Antibody Fv variants against a bacterial response regulator receiver protein

The starting design was an antibody Fv: VH: QVQLVQSGAEVKKPGASVKVSCRASGYISDRYAISWVRQAPGQGLEWMGWIVPINGFADYSQKLQGRVTMTTDTSTNTVYMELRTLQSDDTAVYYCARFVEGRDGRGSHPGLDVWGQGTTVTVSS VL: DVVMTQSPLSLPVTLGQPASISCRSSQSLVNSLGNTHLNWFQQGPGQSPRRLIYKASNRASGVPDRFSGSGSGTDFTLKISRVEAEDVGVYYCMQDLEDGLTFGGGTKVEIK

Its target was a bacterial response regulator receiver protein: MKKILLVDDSRFVRNTTKKLLIELGYDDSIIYEASTGEEAITIHEKERPDFIFLDLLMPGMGGEEALRQIREKDKDCYISILSSNFQKPVQERVLQSGANLFIEKNINAQKIKEVITAYDSTR

Predicted starting complex, target first:
């Protein structure tokens, strides 16, 4: 993971995720941040990140629509969905829309390690 | 209603540490932080950092990085700010204040919405 | 760091007259959603600060309607339409757009 995009409307969640990535050895990665789906699409077009952490619930364009638009243009980037919503239909829908992983939005070192392991298995 | 109640005044010598507590009443979520802001006598407000109480993650001002540590005890809804290697220019009133992002389901509006009563820390030899 | 500059530093006012306080930021305080991250606080003598205005122009709960905030981008104003004795104290602007909150230097309002 060289280019990572963190998409969440909470600066606290983005800062927590960034700190965990640095602690887990990704201090050499370029970490981009977006607080809306619209920003995520703009940054994706410009920077073409290898990895995206994508929140579903954001003001404006939500995470599901951002996922759909990104996948129209990029089949290769790894997209992990972060959600407080654990409902099975939501999980199934986003995976069918091209998300690689769905994880609970209780971000900690173990969750980030699980994401990294899943990502590495596809390389 | 959220209230923030701080520990009492402290008198310290140069080189010592001080640890100030801030107990919050009310809802805890990952969508708010407790900020620490200090005010030296006759001076303005200086942000020191904040901590997200639910997960214990903190960010510190660049000026104070390395000297300040913030911690949380979720069982008592209390956060702590510890400032080490005190010097006389650390003499100030230390405030905790709640920072919200404005999407809290409790009707909160973004910014520093609730302030503690302040804790006077005097550093003198 | 976002630098917040207030003027005047001291503002003597006559009871019942209007007052106006200026705040300027070193960069735009508008986020990608169009929200302006400018706040105003009042600190009475010997008291903790209290929030007056959030998002540049919205009064916090319990703040009298004689207080109003305005401005855009980098230039902001707090107005008191008719100053009352309880309005004495120091007023601060603050930005919360960037991590690392920063305050203006303060404006002391006193009755002359």
């Amino acid at each position: 993971m060289k280019k990572i995009l963190l998409v969440d409307d909470s600066r606290f969640v983005r800062n927590t995720t960034k700190k965990l990535l640095i602690e887990l050895g990704y201090d050499d990665s370029i970490i981009y941040e977006a607080s809306t789906g619209e920003e995520a699409i703009t940054i994706h077009e410009k920077e073409r990140p290898d990895f995206i952490f994508l929140d579903l619930l954001m003001p404006g364009m939500g995470g599901e629509e951002a996922l759909r638009q990104i996948r129209e243009k990029d089949k290769d980037c790894y997209i992990s969905i972060l959600s407080s919503n654990f409902q099975k239909p939501v999980q199934e829908r986003v995976l069918q829309s091209g998300a690689n992983l769905f994880i609970e939005k209780n971000i900690n070192a173990q969750k980030i390690k699980e994401v990294i392991t899943a990502y590495d298995s596809t390389r | 209603q959220v209230q923030l109640v701080q520990s009492g005044a402290e008198v310290k010598k140069p080189g010592a540490s001080v640890k100030v507590s801030c107990r919050a009443s009310g809802y805890i979520s990952d969508r708010y932080a407790i900020s620490w802001v200090r005010q030296a006598p006759g001076q303005g407000l200086e942000w020191m950092g904040w901590i997200v109480p639910i997960n214990g993650f903190a960010d510190y001002s660049q000026k104070l990085q390395g000297r300040v540590t913030m911690t949380t005890d979720t069982s008592t809804n209390t956060v702590y700010m510890e400032l080490r290697t005190l010097q006389s220019d650390d003499t100030a009133v230390y405030y905790c204040a709640r920072f919200v992002e404005g999407r809290d389901g409790r009707g909160s509006h973004p910014g520093l919405d609730v302030w503690g009563q302040g804790t006077t820390v005097t550093v003198s030899s | 760091d976002v630098v917040m500059t207030q003027s005047p530093l001291s503002l003597p006012v006559t009871l019942g007259q209007p007052a106006s306080i200026s705040c300027r930021s070193s960069q735009s305080l508008v986020n990608s959603l169009g929200n302006t991250h400018l706040n105003w606080f009042q600190q009475g003598p010997g008291q903790s600060p209290r929030r007056l205005i959030y998002k540049a122009s919205n009064r916090a709960s319990g703040v009298p309607d004689r207080f109003s905030g305005s401005g855009s981008g980098t230039d902001f104003t707090l107005k008191i339409s008719r100053v009352e004795a309880e309005d004495v104290g120091v007023y601060y602007c603050m930005q919360d757009l960037e991590d690392g909150l920063t305050f203006g230097g303060g404006t002391k309002v006193e009755i002359k």

All structures and outcomes here came from computational predictions of the interface, and none was measured. Binder residues carry the prefix H: (heavy) or L: (light), target residues have no prefix, and numbering runs sequentially along each chain.

The Fv sat over a target helix, with H:Ala33, H:Trp50, H:Val52, H:Phe99 and H:Glu101 gathered around Phe12. Neighbouring Arg11 met H:Trp50 and CDR-L3, while H:Phe57 lay further along, on Thr16, Lys19 and Leu20. Salt bridges joined H:Arg31 and H:Arg103 to Asp9, and H:Asp59 to Lys19. L:Leu33 rested on Thr36 and Pro59. Each trial was built on and compared with the reference, meaning the best design up to that point.

1. H:N55E replaced a CDR-H2 asparagine that only grazed Thr16. Predicted binding of the target deteriorated, and the starting design remained the reference. H:Glu55 found no lasting contact, and the salt bridge from L:Asp99 to Arg11 was lost. A longer, charged side chain probably fitted poorly beside neutral Thr16, where it had no partner to offset any loss of hydration.

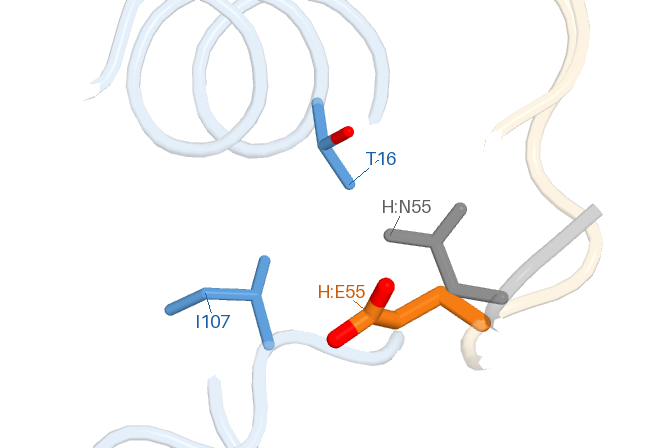
H:N55E with target Thr16 and Ile107, showing the old side chain in gray, the new one in orange and target residues in blue. Throughout, dashed lines are the polar contacts of just the one model drawn; the discussion ignores those that don't recur across predictions.

2. H:G105V changed a CDR-H3 glycine that had no stable target contact. Following the mutation, modelled binding was enhanced, and the variant became the reference. H:Val105 made no stable contact either, but H:Asp30 now lay against Asn106 and H:Arg31 gained salt bridges with Asp8 and Asp55. Hydrogen bonds from H:Glu101 to Ser10 and L:Leu97 to Arg11 dropped out. Valine restricts a backbone more than glycine does, so it may have acted indirectly through loop shape.

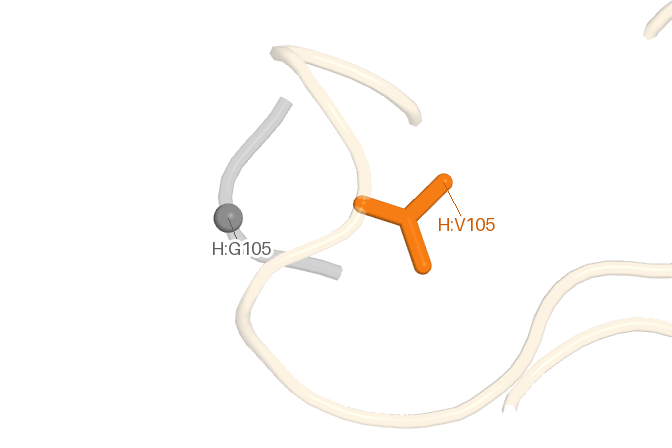
H:G105V with the earlier binder overlaid on the new pose and no target residue near enough to draw.

3. H:P53L+H:F57W+H:P110V+L:L97T altered CDR-H2, CDR-H3 and CDR-L3. H:Phe57 had covered Thr16, Lys19, Leu20 and Glu23, L:Leu97 had skimmed Arg11, and neither proline had engaged the target. The variant was predicted to bind more strongly than the reference, and all four mutations were carried forward. H:Trp57 lay on Phe12, Asn15 and Lys19, and the L:Thr97 backbone hydrogen-bonded to Arg11. H:Asp30 gained hydrogen bonds to Asn106 and Ile107, and H:Asn55 settled against Thr16, although H:Arg31 lost its salt bridges. The broader indole ring may have enclosed Phe12 better, but no single mutation could be credited.

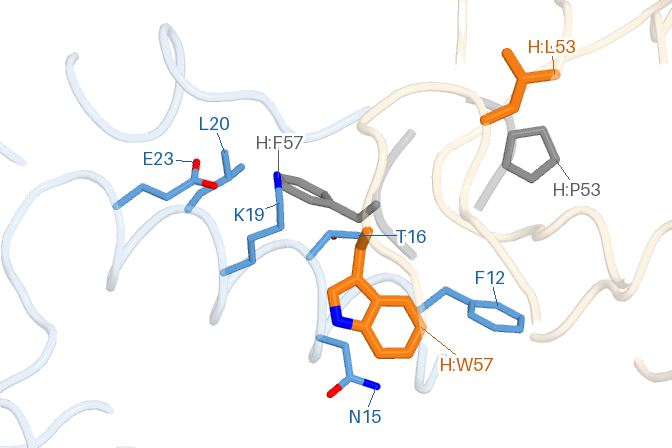
H:F57W and H:P53L with target Phe12, Asn15, Thr16, Lys19, Leu20 and Glu23.

4. L:E98P replaced a CDR-L3 glutamate that formed a salt bridge with Arg14. Computed binding deteriorated sharply, and the mutation was dropped. L:Pro98 only brushed Arg11 and offered Arg14 no counter-charge. Losing the ion pair was the likely cause, though proline could also have distorted a loop whose backbone helped hold Arg11.

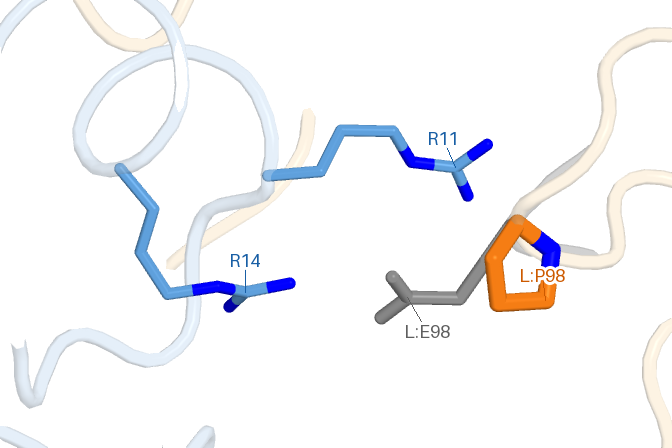
L:E98P with target Arg11 and Arg14.

5. H:D104N exchanged acid for amide at a CDR-H3 position in marginal contact with Leu57 and Ser84. Following the exchange, predicted binding was reduced, and the reference stood. H:Asn104 had no persistent target contact. The similar size of the two side chains hinted at a role for charge, but the contacts did not explain the result.

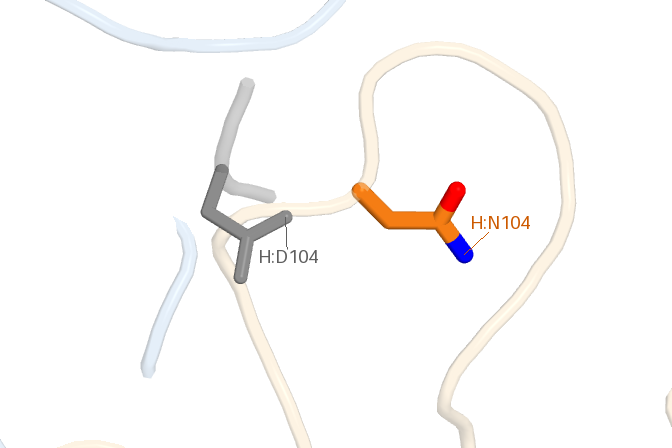
H:D104N with the earlier binder overlaid on the new pose and no target residue near enough to draw.

6. H:D30Y changed the CDR-H1 aspartate that lay against Val13 and Asn106, hydrogen-bonding to Asn106 through its own backbone and also to the backbone of Ile107. In the model, the variant bound far less strongly than the reference and was discarded. H:Tyr30 rested on Val13, Lys105 and Asn106 without those hydrogen bonds, and H:Ile54 parted from Asn106. Aromatic packing apparently could not replace a short polar group fitted to this target loop.

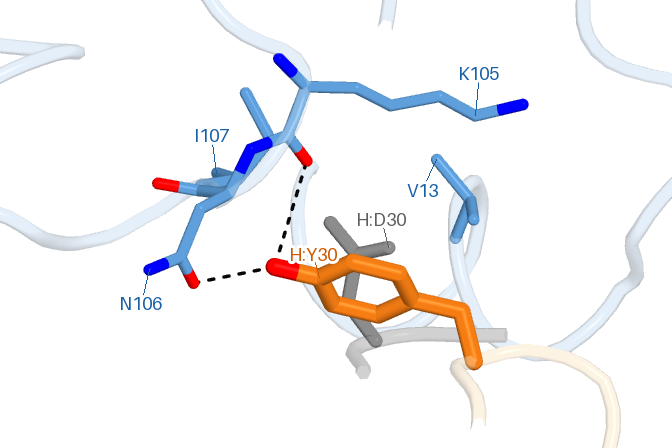
H:D30Y with target Val13, Lys105, Asn106 and Ile107.

7. L:L33W enlarged the CDR-L1 leucine that sat on Thr36 and Pro59. Predicted binding deteriorated, so leucine stayed. L:Trp33 kept Thr36, reached Glu38 and Glu39 and hydrogen-bonded to the latter, but left Pro59. Trading a compact nonpolar contact for a large ring among acidic side chains may have cost more than the hydrogen bond returned.

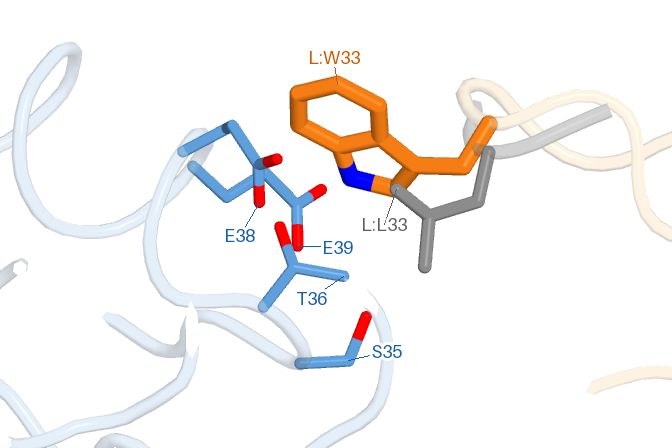
L:L33W with target Ser35, Thr36, Glu38 and Glu39, the earlier binder overlaid on the new pose.

8. H:D30N+H:W50M+H:V52H+L:S32R spanned three loops. H:Asp30 had held Asn106 and Ile107, H:Trp50 had covered Arg11 and Phe12, H:Val52 had touched Phe12, and L:Ser32 had just reached Glu39. Following these mutations, computed binding was greatly reduced, and none was kept. The variant could not be placed reliably on the target, leaving its contacts unknown. Disruption of the nonpolar surroundings of Phe12 was plausible, but could not be separated from the other changes.

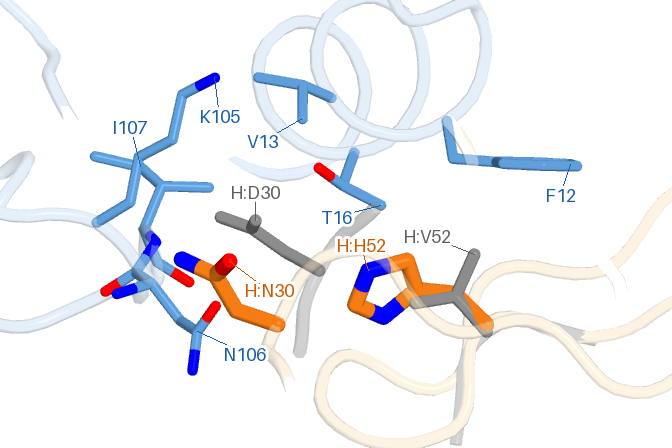
H:D30N and H:V52H overlaid on the earlier design's pose, with target Phe12, Val13, Thr16 and Lys105 to Ile107.

9. H:D30E+H:G102S+H:D104P+H:S108G lengthened the aspartate at Asn106 and Ile107 and changed three lightly engaged CDR-H3 residues: H:Gly102 near Asp9 and Ser10, H:Asp104 near Leu57 and Ser84, and H:Ser108 near Pro59. The variant was expected to bind less strongly than the reference and was set aside. H:Glu30 lay on Val13 and Lys105 without the former hydrogen bonds, H:Pro104 met Pro59, and H:Ser102 and H:Gly108 stayed unengaged. H:Arg31 and H:Arg103 gained salt bridges with Asp9. Keeping the charge at H:30 had not preserved its contacts, which suggested that length mattered, though the other mutations could have contributed.

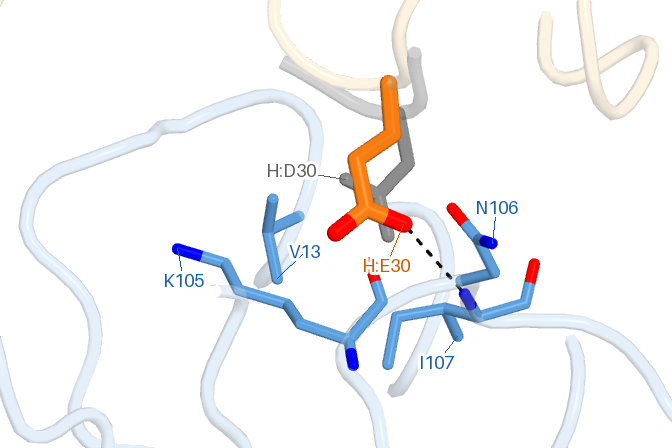
H:D30E with target Val13, Lys105, Asn106 and Ile107.

10. H:N55T replaced the CDR-H2 asparagine, which by now lay against Thr16 and hydrogen-bonded to it. Predicted binding improved, and this variant became the reference. H:Thr55 made the same kinds of contact, while H:Asp30 slipped off Val13, so the contacts alone did not explain the gain. A compact, branched side chain may have supplied the hydrogen bond with less loss of freedom. Together with trial 1, this suggested a preference for a small, neutral polar residue.

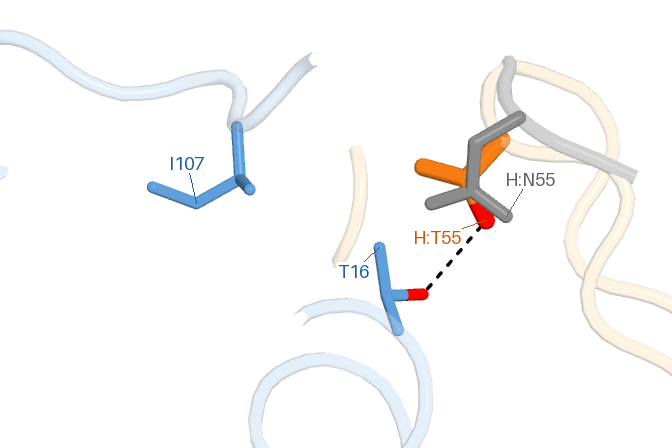
H:N55T with target Thr16 and Ile107.

11. H:D30Y recurred on the updated reference, where the aspartate still hydrogen-bonded to Asn106 and Ile107. Following the mutation, modelled binding was reduced, and aspartate was retained. H:Tyr30 leaned on Val13 and Lys105 instead. H:Ile54 lost Asn106, and the backbones of H:Glu101 and H:Arg103 lost their hydrogen bonds to Ser10 and Asp9, respectively. As in trial 6, the bulky ring seemed unable to reproduce the close polar fit.

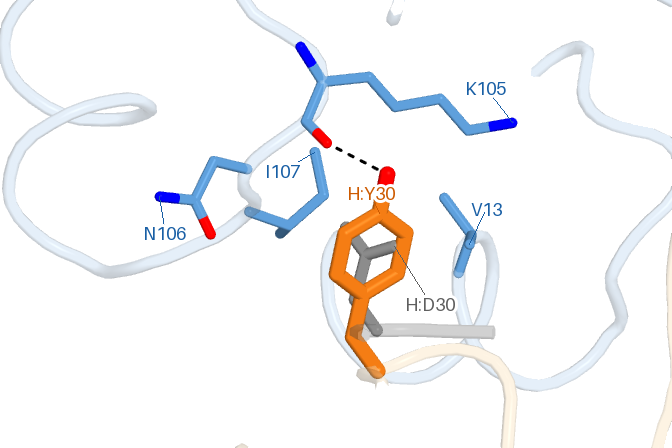
H:D30Y beside target Val13, Lys105, Asn106 and Ile107.

12. H:V52Y put an aromatic ring in place of the CDR-H2 valine that touched Phe12. The variant was predicted to bind much less strongly than the reference and was not kept. H:Tyr52 contacted Phe12 and hydrogen-bonded to Asn15, but H:Trp57 shifted from those residues to Leu20 and Glu23, and H:Thr55 lost its hydrogen bond to Thr16. Tyrosine probably overfilled the site, making its own contacts at its neighbours' expense.

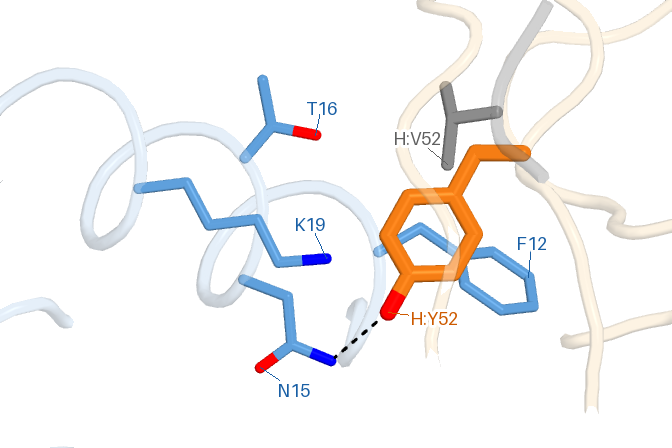
H:V52Y with target Phe12, Asn15, Thr16 and Lys19.

13. H:R31I+H:E101M+H:G102K+L:T97Y involved both chains. H:Glu101 had stretched across Ser10, Arg11 and Phe12, with hydrogen bonds and a salt bridge to Arg11. H:Arg31 had sat near the like-charged Lys105, H:Gly102 had grazed Asp9 and Ser10, and the L:Thr97 backbone had bonded to Arg11. Computed binding deteriorated severely, and the reference was unchanged. No dependable binding arrangement emerged. Removing the acidic partner of Arg11 may have contributed, but its effect was not isolated.

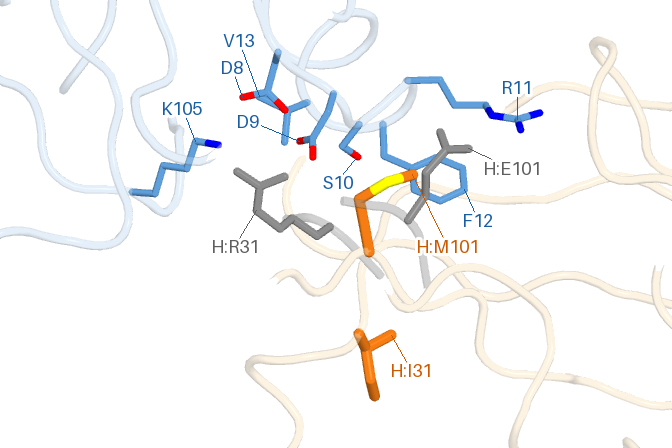
H:E101M and H:R31I overlaid on the earlier design's pose, with target Asp8 to Val13 and Lys105.

14. H:G102P changed only the CDR-H3 glycine at the edge of Asp9 and Ser10. Following the mutation, predicted binding was reduced, and glycine stayed. H:Pro102 had no lasting contact, and the flanking backbone hydrogen bonds, H:Glu101 to Ser10 and H:Arg103 to Asp9, disappeared. H:Arg103 also left Leu57. Glycine likely permitted a backbone shape that presented its neighbours to the target.

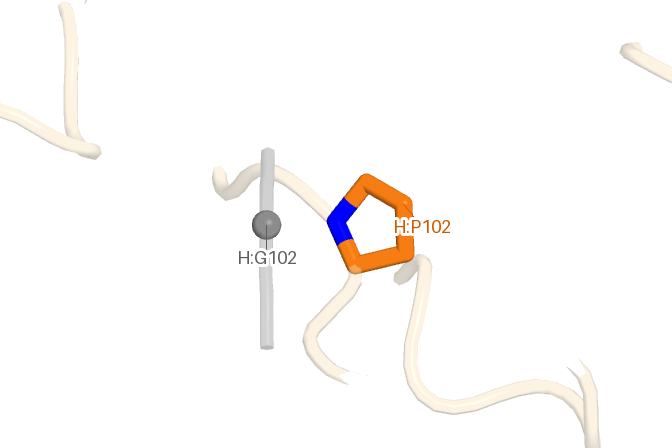
H:G102P with the earlier binder overlaid on the new pose and no target residue near enough to draw.

15. H:F99G removed the CDR-H3 ring that lay against Phe12. In the model, the variant bound far less strongly than the reference and was dropped. H:Gly99 hardly reached Phe12, and H:Asp30 lost its hold on Asn106 and Ile107. New contacts elsewhere, including H:Arg31 on Ser10 and H:Trp57 on Thr16, did not compensate. The missing ring probably left a cavity beside Phe12 and let the interface shift.

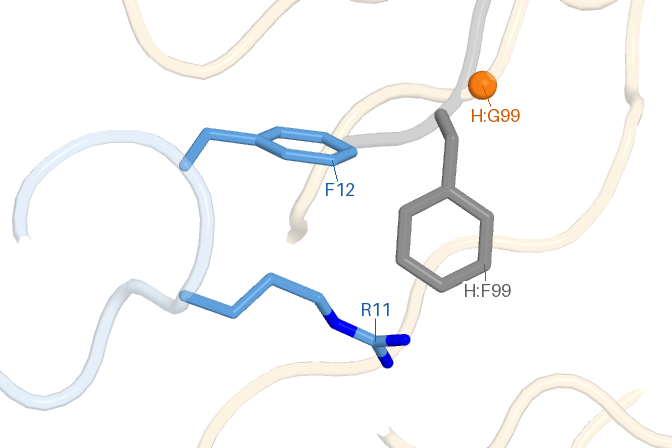
H:F99G with target Arg11 and Phe12.

16. H:D30N+H:R31I+H:G102K+H:D104Y replaced the aspartate bonded to Asn106 and Ile107, the arginine near Lys105, the glycine skimming Asp9 and Ser10, and the aspartate skimming Leu57 and Ser84. Following these mutations, computed binding was greatly reduced, and none was carried forward. H:Ile31 reached Phe12 and H:Tyr104 reached Leu57, but H:Asn30 and H:Lys102 had no stable partners. The CDR-H3 backbone hydrogen bonds to Asp9 and Ser10 vanished. Added nonpolar contact apparently failed to repay the lost polar interactions.

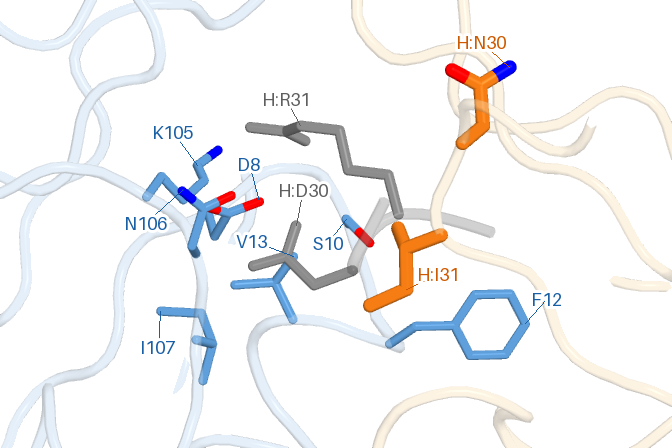
H:R31I and H:D30N with target Asp8, Ser10, Phe12, Val13 and Lys105 to Ile107.

17. H:S29G+H:R31W+H:G102S+H:D104F changed a serine that brushed Asn106, the arginine near Lys105, and the same lightly engaged CDR-H3 pair. The variant was expected to bind less strongly than the reference, which was retained. H:Trp31 spread over Phe12, Val13 and Thr16, while the other new residues made no persistent contact. H:Arg103 gained a salt bridge with Asp9, but H:Asp30, though unchanged, let go of Asn106 and Ile107. Its altered neighbours may have displaced it, though no one mutation could be blamed.

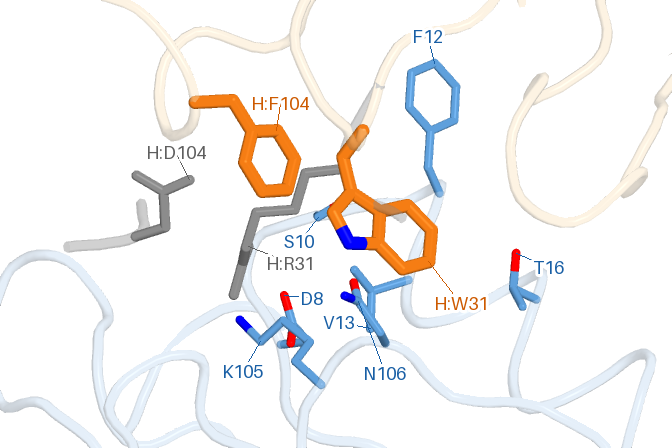
H:R31W and H:D104F with target Asp8, Ser10, Phe12, Val13, Thr16, Lys105 and Asn106.

The best design overall came from trial 10 and carried H:P53L+H:N55T+H:F57W+H:G105V+H:P110V+L:L97T. Its interface was modelled with confidence, and it was predicted to bind far better than the start.

Final sequence: VH: QVQLVQSGAEVKKPGASVKVSCRASGYISDRYAISWVRQAPGQGLEWMGWIVLITGWADYSQKLQGRVTMTTDTSTNTVYMELRTLQSDDTAVYYCARFVEGRDVRGSHVGLDVWGQGTTVTVSS VL: DVVMTQSPLSLPVTLGQPASISCRSSQSLVNSLGNTHLNWFQQGPGQSPRRLIYKASNRASGVPDRFSGSGSGTDFTLKISRVEAEDVGVYYCMQDTEDGLTFGGGTKVEIK

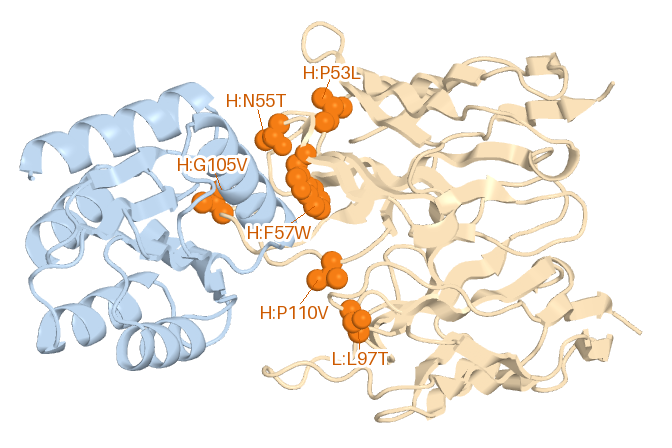
The whole final complex, with the target pale blue, the binder pale orange and side chains that differ from the start as orange spheres.

The predictions favored a nonpolar enclosure for target Phe12, with aromatic rings at H:50, H:57 and H:99 and small side chains at H:33 and H:52. Around it, they favored acids at H:101 and L:98 facing Arg11 and Arg14, aspartate at H:30 against Asn106 and Ile107, and threonine at H:55 on Thr16. Leucine at L:33 suited Thr36 and Pro59. CDR-H3 fared best with H:Gly102, H:Asp104 and H:Val105, the last of which ended up against Asn85. The predictions disfavored bulk at H:30, H:52 or L:33, glutamate at H:55, proline at H:102 or L:98, and removal of the H:99 ring. Extra packing repeatedly failed to improve predicted binding when established hydrogen bonds were lost with it.